Student: The target is an anti-sigma factor antagonist from Pseudomonadales, with this sequence: MSVVTEVSPDGQKLTISIKGRFDFGRHQEFRESYERLNKKPESIVVDLKEATYLDSSALGMLLLLRDHAGGEDSDIRIVNSNSDVKKILAISNFDKLFDIYPKEEAGKDSSGEKDKPQAGHLQDKLHPGKA

The starting design is a 94-residue minibinder: PSKLDRMERILREALRGGDDAAALRRLERYIDGFSEDDVEEVLRELKRRKEEIARRDPRAVFYLLDLFLRKVVRIRLDLVDEATRVAREILEAQ

Structure prediction before any mutation:
């Protein structure tokens, strides 16, 4: 439902897709997505394509996943992050801990038409006191 | 009282008000002032008191660990693997 897992036919690659909110309410579901596997995968992909909301709790959940996968020996890719999520991951030093592949590499950027940066969505949750 | 005791008190008192956002802001402000040595101290306390902390409210424990780990990633990258392992162990003990 909100956390969907797919394991490759050879069992070597786990894909965890986040749909909707990636916040504290998902921590058990997220943890179970990688803990209940009979066999540890060699690589993990966290797919944020359908994530509509991501707060600071998501950062902690990603760190817990990394610990499970072997810490500095882990192979975890975070894919399809939008520009706001990519910035938050970079500000938090997560680009030093994960391989991050944004959804839009260099696509035509119609900036300005959005009116405002998207900082408020994730920033509000990572810094609960900010508007 | 230890810095970990202070973190727990701040979070517990603020959550009583029913406003999680305010509680997280207060705890984050306290943690924001931590030195590199403070991070080491809190990590040692978490390791020593894992079972005690695991008996606390799961939501409060997760918030406390999450904000602490974010500080570790920002100023003590060398401790990230150990700190996340301790945090995972606490959460699994609940």
């Amino acid at each position: 439902m909100s956390v969907v897992t797919e394991v490759s036919p050879d069992g070597q690659k786990l894909t965890i897709s986040i749909k909707g909110r990636f916040d504290f309410g998902r921590h058990q579901e997220f943890r179970e997505s990688y803990e209940r596997l009979n066999k540890k995968p060699e690589s993990i992909v966290v797919d944020l394509k359908e994530a509509t909301y991501l707060d600071s709790s998501a950062l902690g959940m990603l760190l817990l996943l990394r610990d499970h996968a072997g810490g500095e020996d882990s192979d975890i890719r975070i894919v399809n992050s939008n520009s706001d999520v990519k910035k938050i991951l970079a500000i938090s030093n997560f680009d030093k801990l994960f391989d991050i592949y944004p959804k839009e590499e260099a696509g035509k950027d119609s900036s300005g038409e959005k009116d405002k940066p998207q900082a408020g969505h994730l920033q509000d949750k990572l810094h609960p006191g900010k508007a | 009282p230890s810095k970990l005791d202070r973190m727990e008190r701040i979070l517990r008192e603020a959550l009583r008000g029913g406003d999680d956002a305010a509680a997280l802001r207060r705890l984050e402000r306290y943690i924001d002032g931590f030195s590199e040595d403070d991070v080491e101290e809190v990590l040692r306390e978490l390791k020593r008191r894992k079972e005690e902390i695991a008996r606390r409210d799961p939501r409060a424990v997760f918030y406390l660990l999450d904000l602490f780990l974010r500080k570790v990633v920002r100023i003590r990258l060398d401790l990230v693997d150990e700190a996340t392992r301790v945090a995972r162990e606490i959460l699994e003990a609940q």

Where do they meet?

Tutor: Every structure and binding verdict here comes from computation, with nothing measured experimentally. Binder helices 4 and 5 cover a mostly helical site, whose hydrophobic surface includes target Phe24, Met61, Leu63, Leu64, Phe94 and Leu97. Binder Leu69, Val73 and Thr84 gather around target Leu63. Nearby, binder Asp81 forms a salt bridge with target Arg66, while binder Arg85 and Arg88 pair with target Asp67.

Student: What does the binder mutation p.Thr84Arg do?

Tutor: Computed binding goes down sharply. In the starting design, this helix 5 threonine rests against target Leu63; with arginine, the binder cannot be placed reliably. A long, charged side chain probably fits poorly beside that leucine.

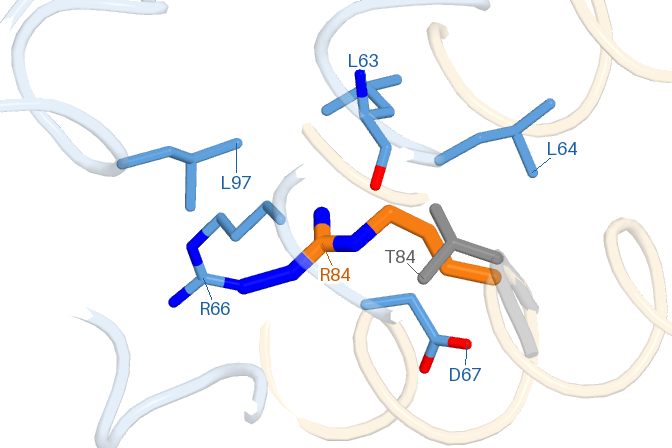
Close-up of p.Thr84Arg, with the old side chain gray, the new one orange, and target Leu63, Leu64, Arg66, Asp67 and Leu97 blue. Here and below, any dashes link polar atoms that lie close in one sampled model; the discussion ignores those that don't recur across predictions.

Student: And p.Thr84Lys?

Tutor: It ranks far worse than the start, with no dependable binding arrangement. Lysine is slimmer than arginine, but it still brings length and charge to a spot where compact threonine meets target Leu63.

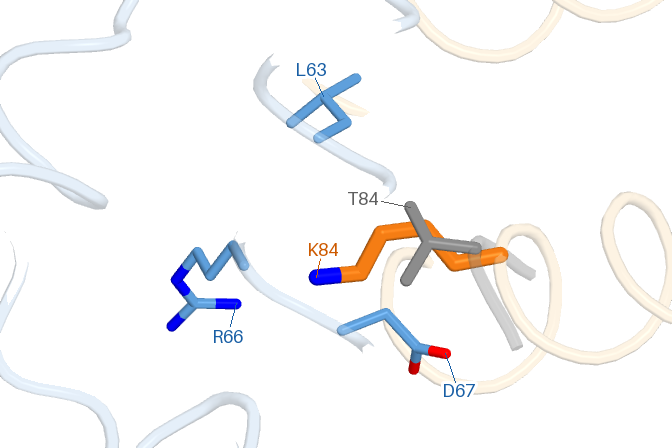
The p.Thr84Lys mutation with target Leu63, Arg66 and Asp67.

Student: How does p.Leu69Phe fare?

Tutor: Predicted affinity decreases greatly. Binder Leu69, on helix 4, lies against target Leu63. Phenylalanine is also hydrophobic, so its broad, rigid ring may be the trouble, though the variant's structure is too uncertain to show that.

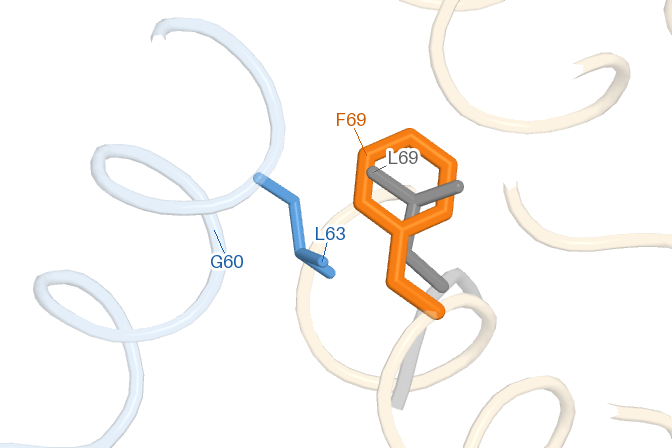
The p.Leu69Phe mutation beside target Gly60 and Leu63.

Student: What about p.Leu77Ser?

Tutor: Computed binding is essentially unchanged, so the start remains the incumbent. Binder Leu77, on helix 5, only grazes target Asn93, Lys96 and Leu97, and serine makes no lasting contact. The salt bridge from binder Arg85 to target Asp67 also disappears, suggesting that neither interaction contributes much here.

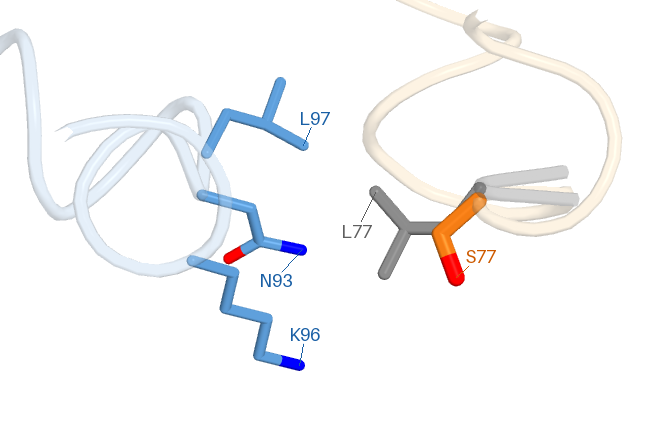
The p.Leu77Ser mutation with target Asn93, Lys96 and Leu97.

Student: What happens with p.Asp81Phe?

Tutor: It is expected to reduce affinity severely. Besides pairing with target Arg66, this helix 5 aspartate touches target Gly71 and hydrogen-bonds to the backbone of target Glu72, despite their like charges. Phenylalanine's side chain can supply neither polar interaction, which may explain why no convincing complex emerges.

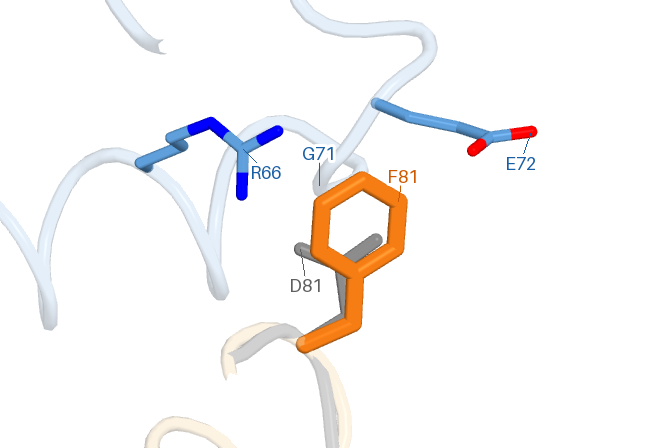
The p.Asp81Phe variant laid onto the earlier design's pose, with target Arg66, Gly71 and Glu72.

Student: And p.Arg88Leu?

Tutor: This variant ranks far worse, and its position on the target is unresolved. Binder Arg88, on helix 5, does two jobs: it leans on target Leu64 and forms a salt bridge with target Asp67. Leucine could offer hydrophobic contact, but it has no charge for the aspartate.

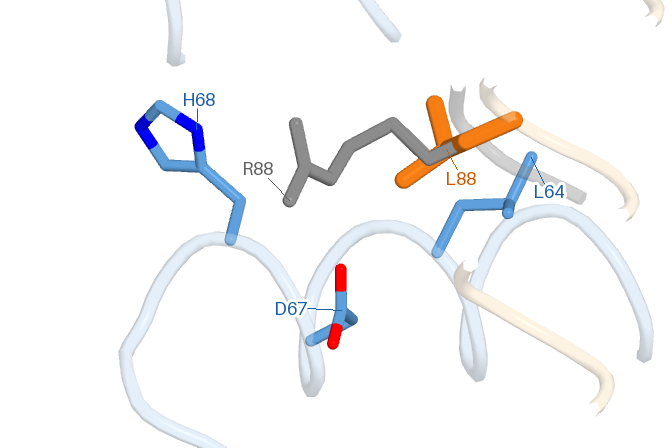
The p.Arg88Leu mutation with target Leu64, Asp67 and His68.

Student: How about p.Arg88Ile?

Tutor: Computed binding again goes down steeply, without a trustworthy structure. Two differently shaped hydrophobic residues fare alike, which suggests that arginine's pairing with target Asp67 matters.

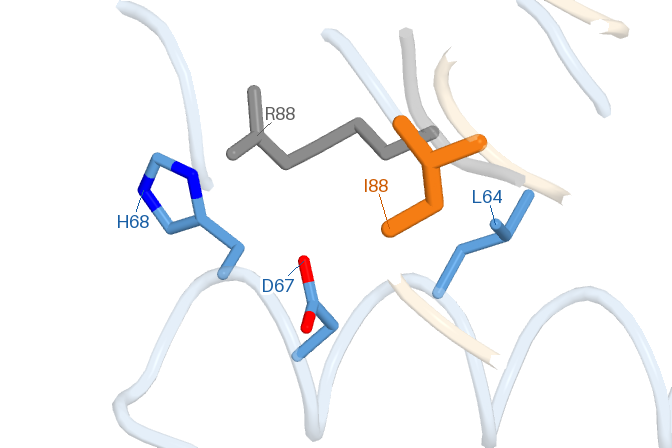
The p.Arg88Ile mutation with target Leu64, Asp67 and His68.

Student: What does p.Thr84His give?

Tutor: A large decrease in predicted affinity, with no clear placement of the binder. Histidine is mostly uncharged, so charge alone seems unlikely to explain this position. All three replacements are bigger than threonine, pointing to limited room beside target Leu63.

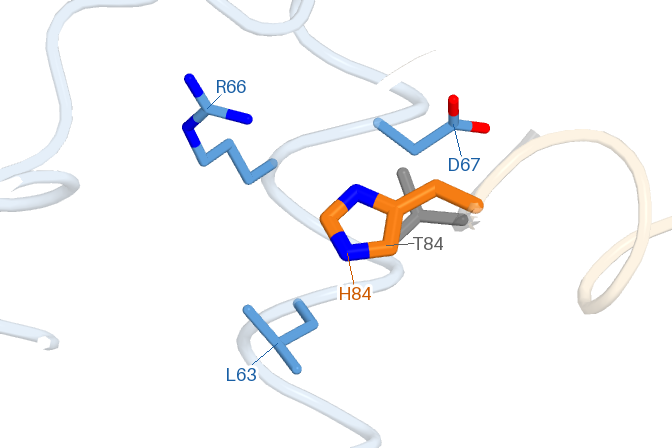
The p.Thr84His mutation near target Leu63, Arg66 and Asp67.

Student: Where does p.Val73Asn rank?

Tutor: Worse than the incumbent. Binder Val73, on helix 4, nestles among target Leu63, Asn93, Phe94 and Leu97, and its backbone hydrogen-bonds to that Asn93. Asparagine keeps this bond and the Leu97 contact and adds a hydrogen bond to the backbone of target Ser92, while binder Leu77 settles against target Leu97. Those gains apparently cannot repay the lost packing on target Leu63, Asn93 and Phe94.

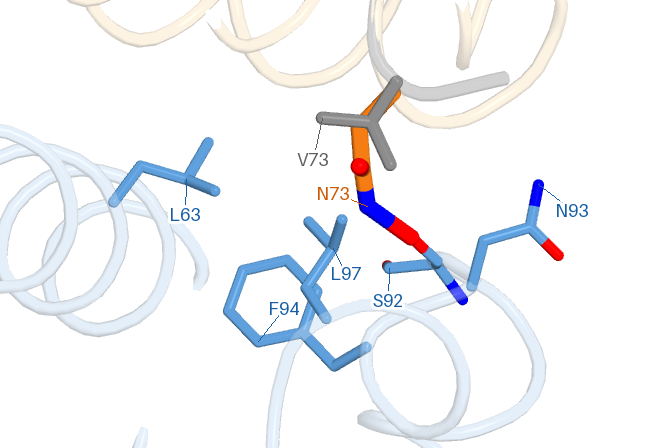
The p.Val73Asn mutation among target Leu63, Ser92, Asn93, Phe94 and Leu97.

Student: And p.Asp81Lys?

Tutor: Predicted affinity decreases. Reversing the charge removes the salt bridge with target Arg66, a likely cause, and lysine merely brushes target Asp67. The binder also shifts, so its Val73 loses contact with target Asn93 and its Arg85 no longer pairs with target Asp67.

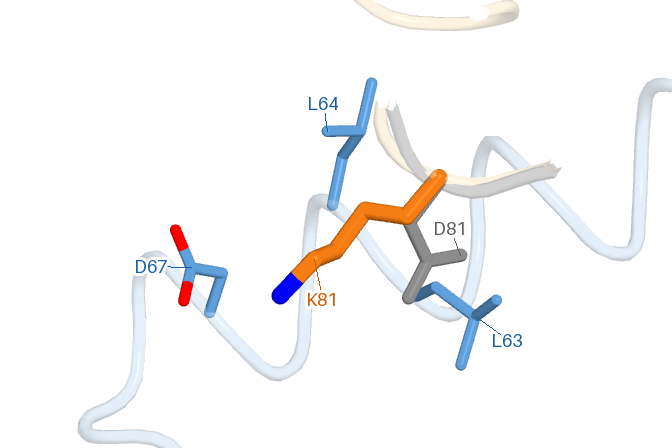
The p.Asp81Lys mutation, with the old binder laid onto the new pose, near target Leu63, Leu64 and Asp67.

Student: What is the effect of p.Val73Tyr?

Tutor: Computed binding goes down a long way, and the prediction settles on no reliable arrangement. Tyrosine's ring is probably too large for the space valine fills among target Leu63, Phe94 and Leu97.

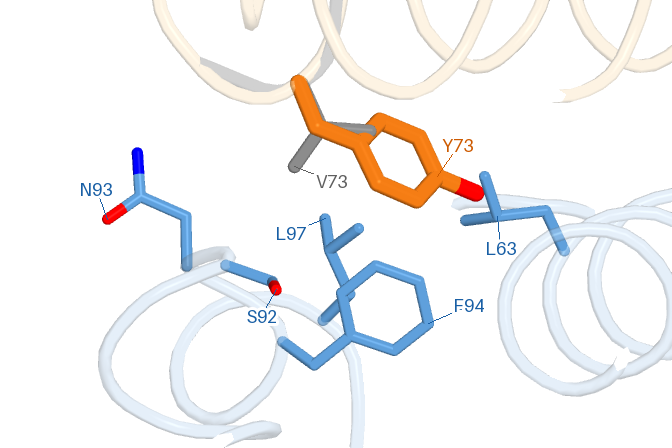
The p.Val73Tyr variant laid onto the earlier design's pose, with target Leu63, Ser92, Asn93, Phe94 and Leu97.

Student: And p.Val73Ile?

Tutor: It ranks worse. Isoleucine touches the same target residues as valine, but the backbone hydrogen bond to target Asn93 is gone. Even one extra carbon may be enough to nudge the backbone out of position.

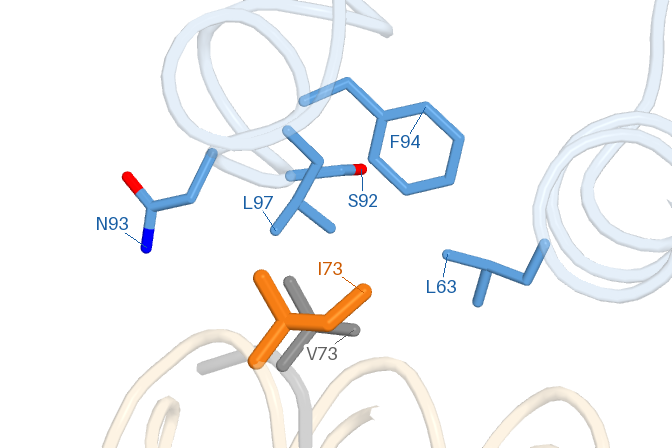
The p.Val73Ile mutation among target Leu63, Ser92, Asn93, Phe94 and Leu97.

Student: What about p.Arg44Ala?

Tutor: Predicted affinity increases, and this variant becomes the incumbent. Binder position 44 lies on helix 3, where neither residue keeps contact with the target. Elsewhere, binder Arg85 loses its salt bridge with target Asp67. The contacts do not explain the gain.

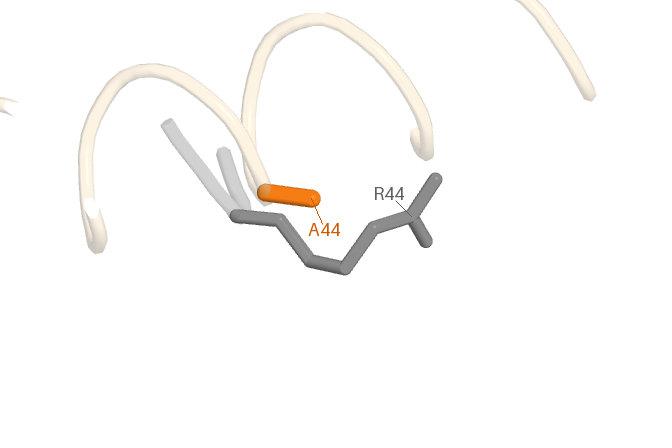
The p.Arg44Ala mutation, with no target residue close enough to be drawn.

Student: How does p.Leu77Ala fare on that background?

Tutor: It is expected to reduce affinity and is not kept. In this incumbent, binder Leu77 rests on target Lys96. Alanine loses that contact, and the backbone hydrogen bond from binder Val73 to target Asn93 goes too. Serine may have been tolerated earlier because the leucine was then less engaged and that bond survived.

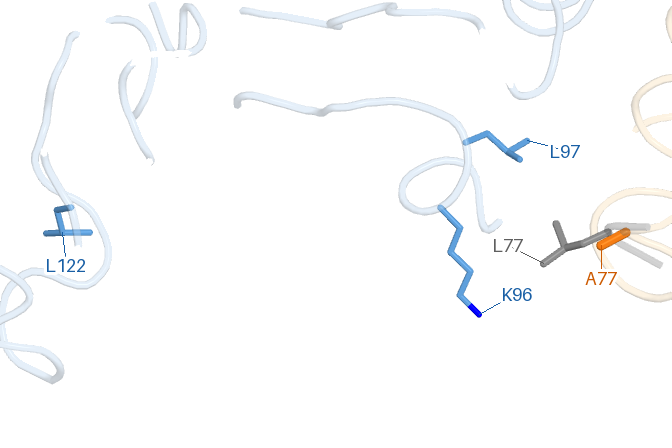
The p.Leu77Ala mutation with target Lys96, Leu97 and Leu122.

Student: And p.Arg70Val?

Tutor: Computed binding goes up greatly, making p.Arg44Ala+p.Arg70Val the incumbent. This helix 4 arginine lies against target Ser56 and Leu59, whereas valine touches only the leucine. Binder Arg74 gains contact with target Ser92, while binder Asp81 parts from target Gly71. A compact hydrophobic side chain plausibly suits target Leu59 better than a flexible, charged one.

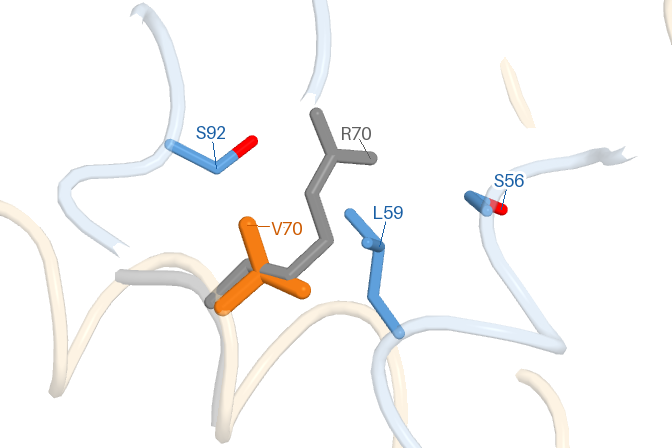
The p.Arg70Val mutation with target Ser56, Leu59 and Ser92.

Student: What happens with p.Asp66Ser?

Tutor: It is expected to enhance affinity and is carried forward. In the incumbent, binder Asp66, on helix 4, hydrogen-bonds to target Ser56 and the backbone of target Ser57 and Gly60, and presses on that Ser57. Serine only skims these residues, but its neighbours gain contacts: binder Phe62 with target Leu64, binder Tyr63 with target Ser57, and binder Leu67 with target Ser56. A smaller, neutral residue may let the helix sit more snugly and avoid the cost of burying a charge.

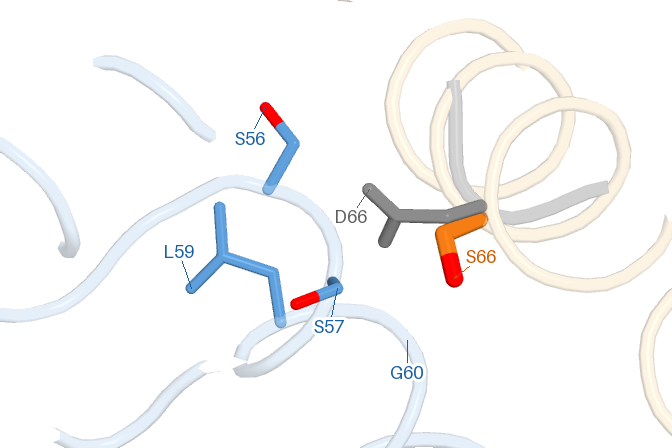
The p.Asp66Ser mutation beside target Ser56, Ser57, Leu59 and Gly60.

Student: And p.Arg85Lys?

Tutor: It ranks about level, so the incumbent stays. On helix 5, both arginine and lysine make only glancing contact with target Asp67, consistent with a minor role for this position.

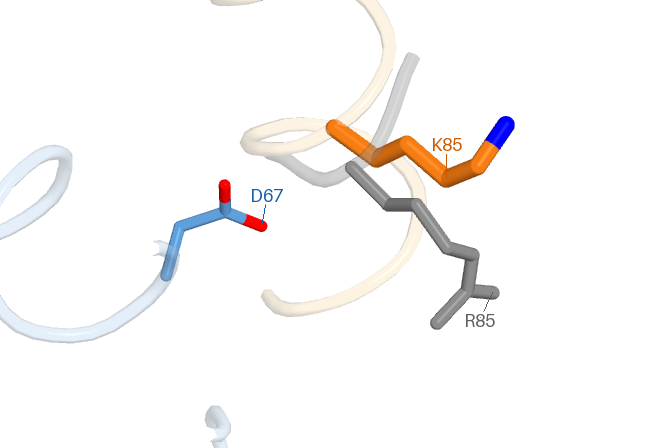
The p.Arg85Lys mutation near target Asp67.

Student: Which design ranks best overall?

Tutor: The variant p.Arg44Ala+p.Asp66Ser+p.Arg70Val, which ranks far better than the start and has a confidently predicted interface. Its sequence is: PSKLDRMERILREALRGGDDAAALRRLERYIDGFSEDDVEEVLAELKRRKEEIARRDPRAVFYLLSLFLVKVVRIRLDLVDEATRVAREILEAQ

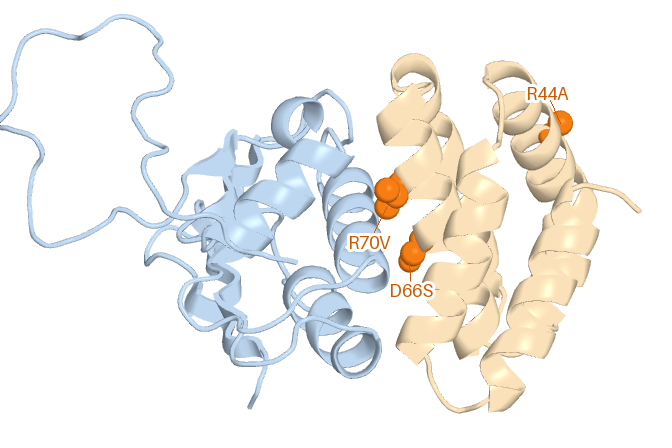
The whole final complex, with the target pale blue, the binder pale orange, and side chains that differ from the start as orange spheres.

Student: So what does this target want from a binder?

Tutor: The predictions favor closely fitted hydrophobic side chains along binder helix 4: Leu69 against target Leu63, Val70 against target Leu59, and Val73 among target Leu63, Phe94 and Leu97, with its backbone bonded to target Asn93. They prefer small, neutral serine to aspartate at binder position 66, even at the expense of hydrogen bonds. Binder Phe62 and Tyr63 cover target Phe24 and Ser57, though no variant tests them.

On helix 5, they favor compact Thr84, Leu77 where it rests on target Lys96, and complementary charges: binder Asp81 for target Arg66 and binder Arg88 for target Asp67. Away from the interface, binder Ala44 is preferred for unclear reasons. The binder changes they disfavor are extra bulk at 69, 73 or 84, polar asparagine at 73, alanine at 77, and loss of the matching charge at 81 or 88.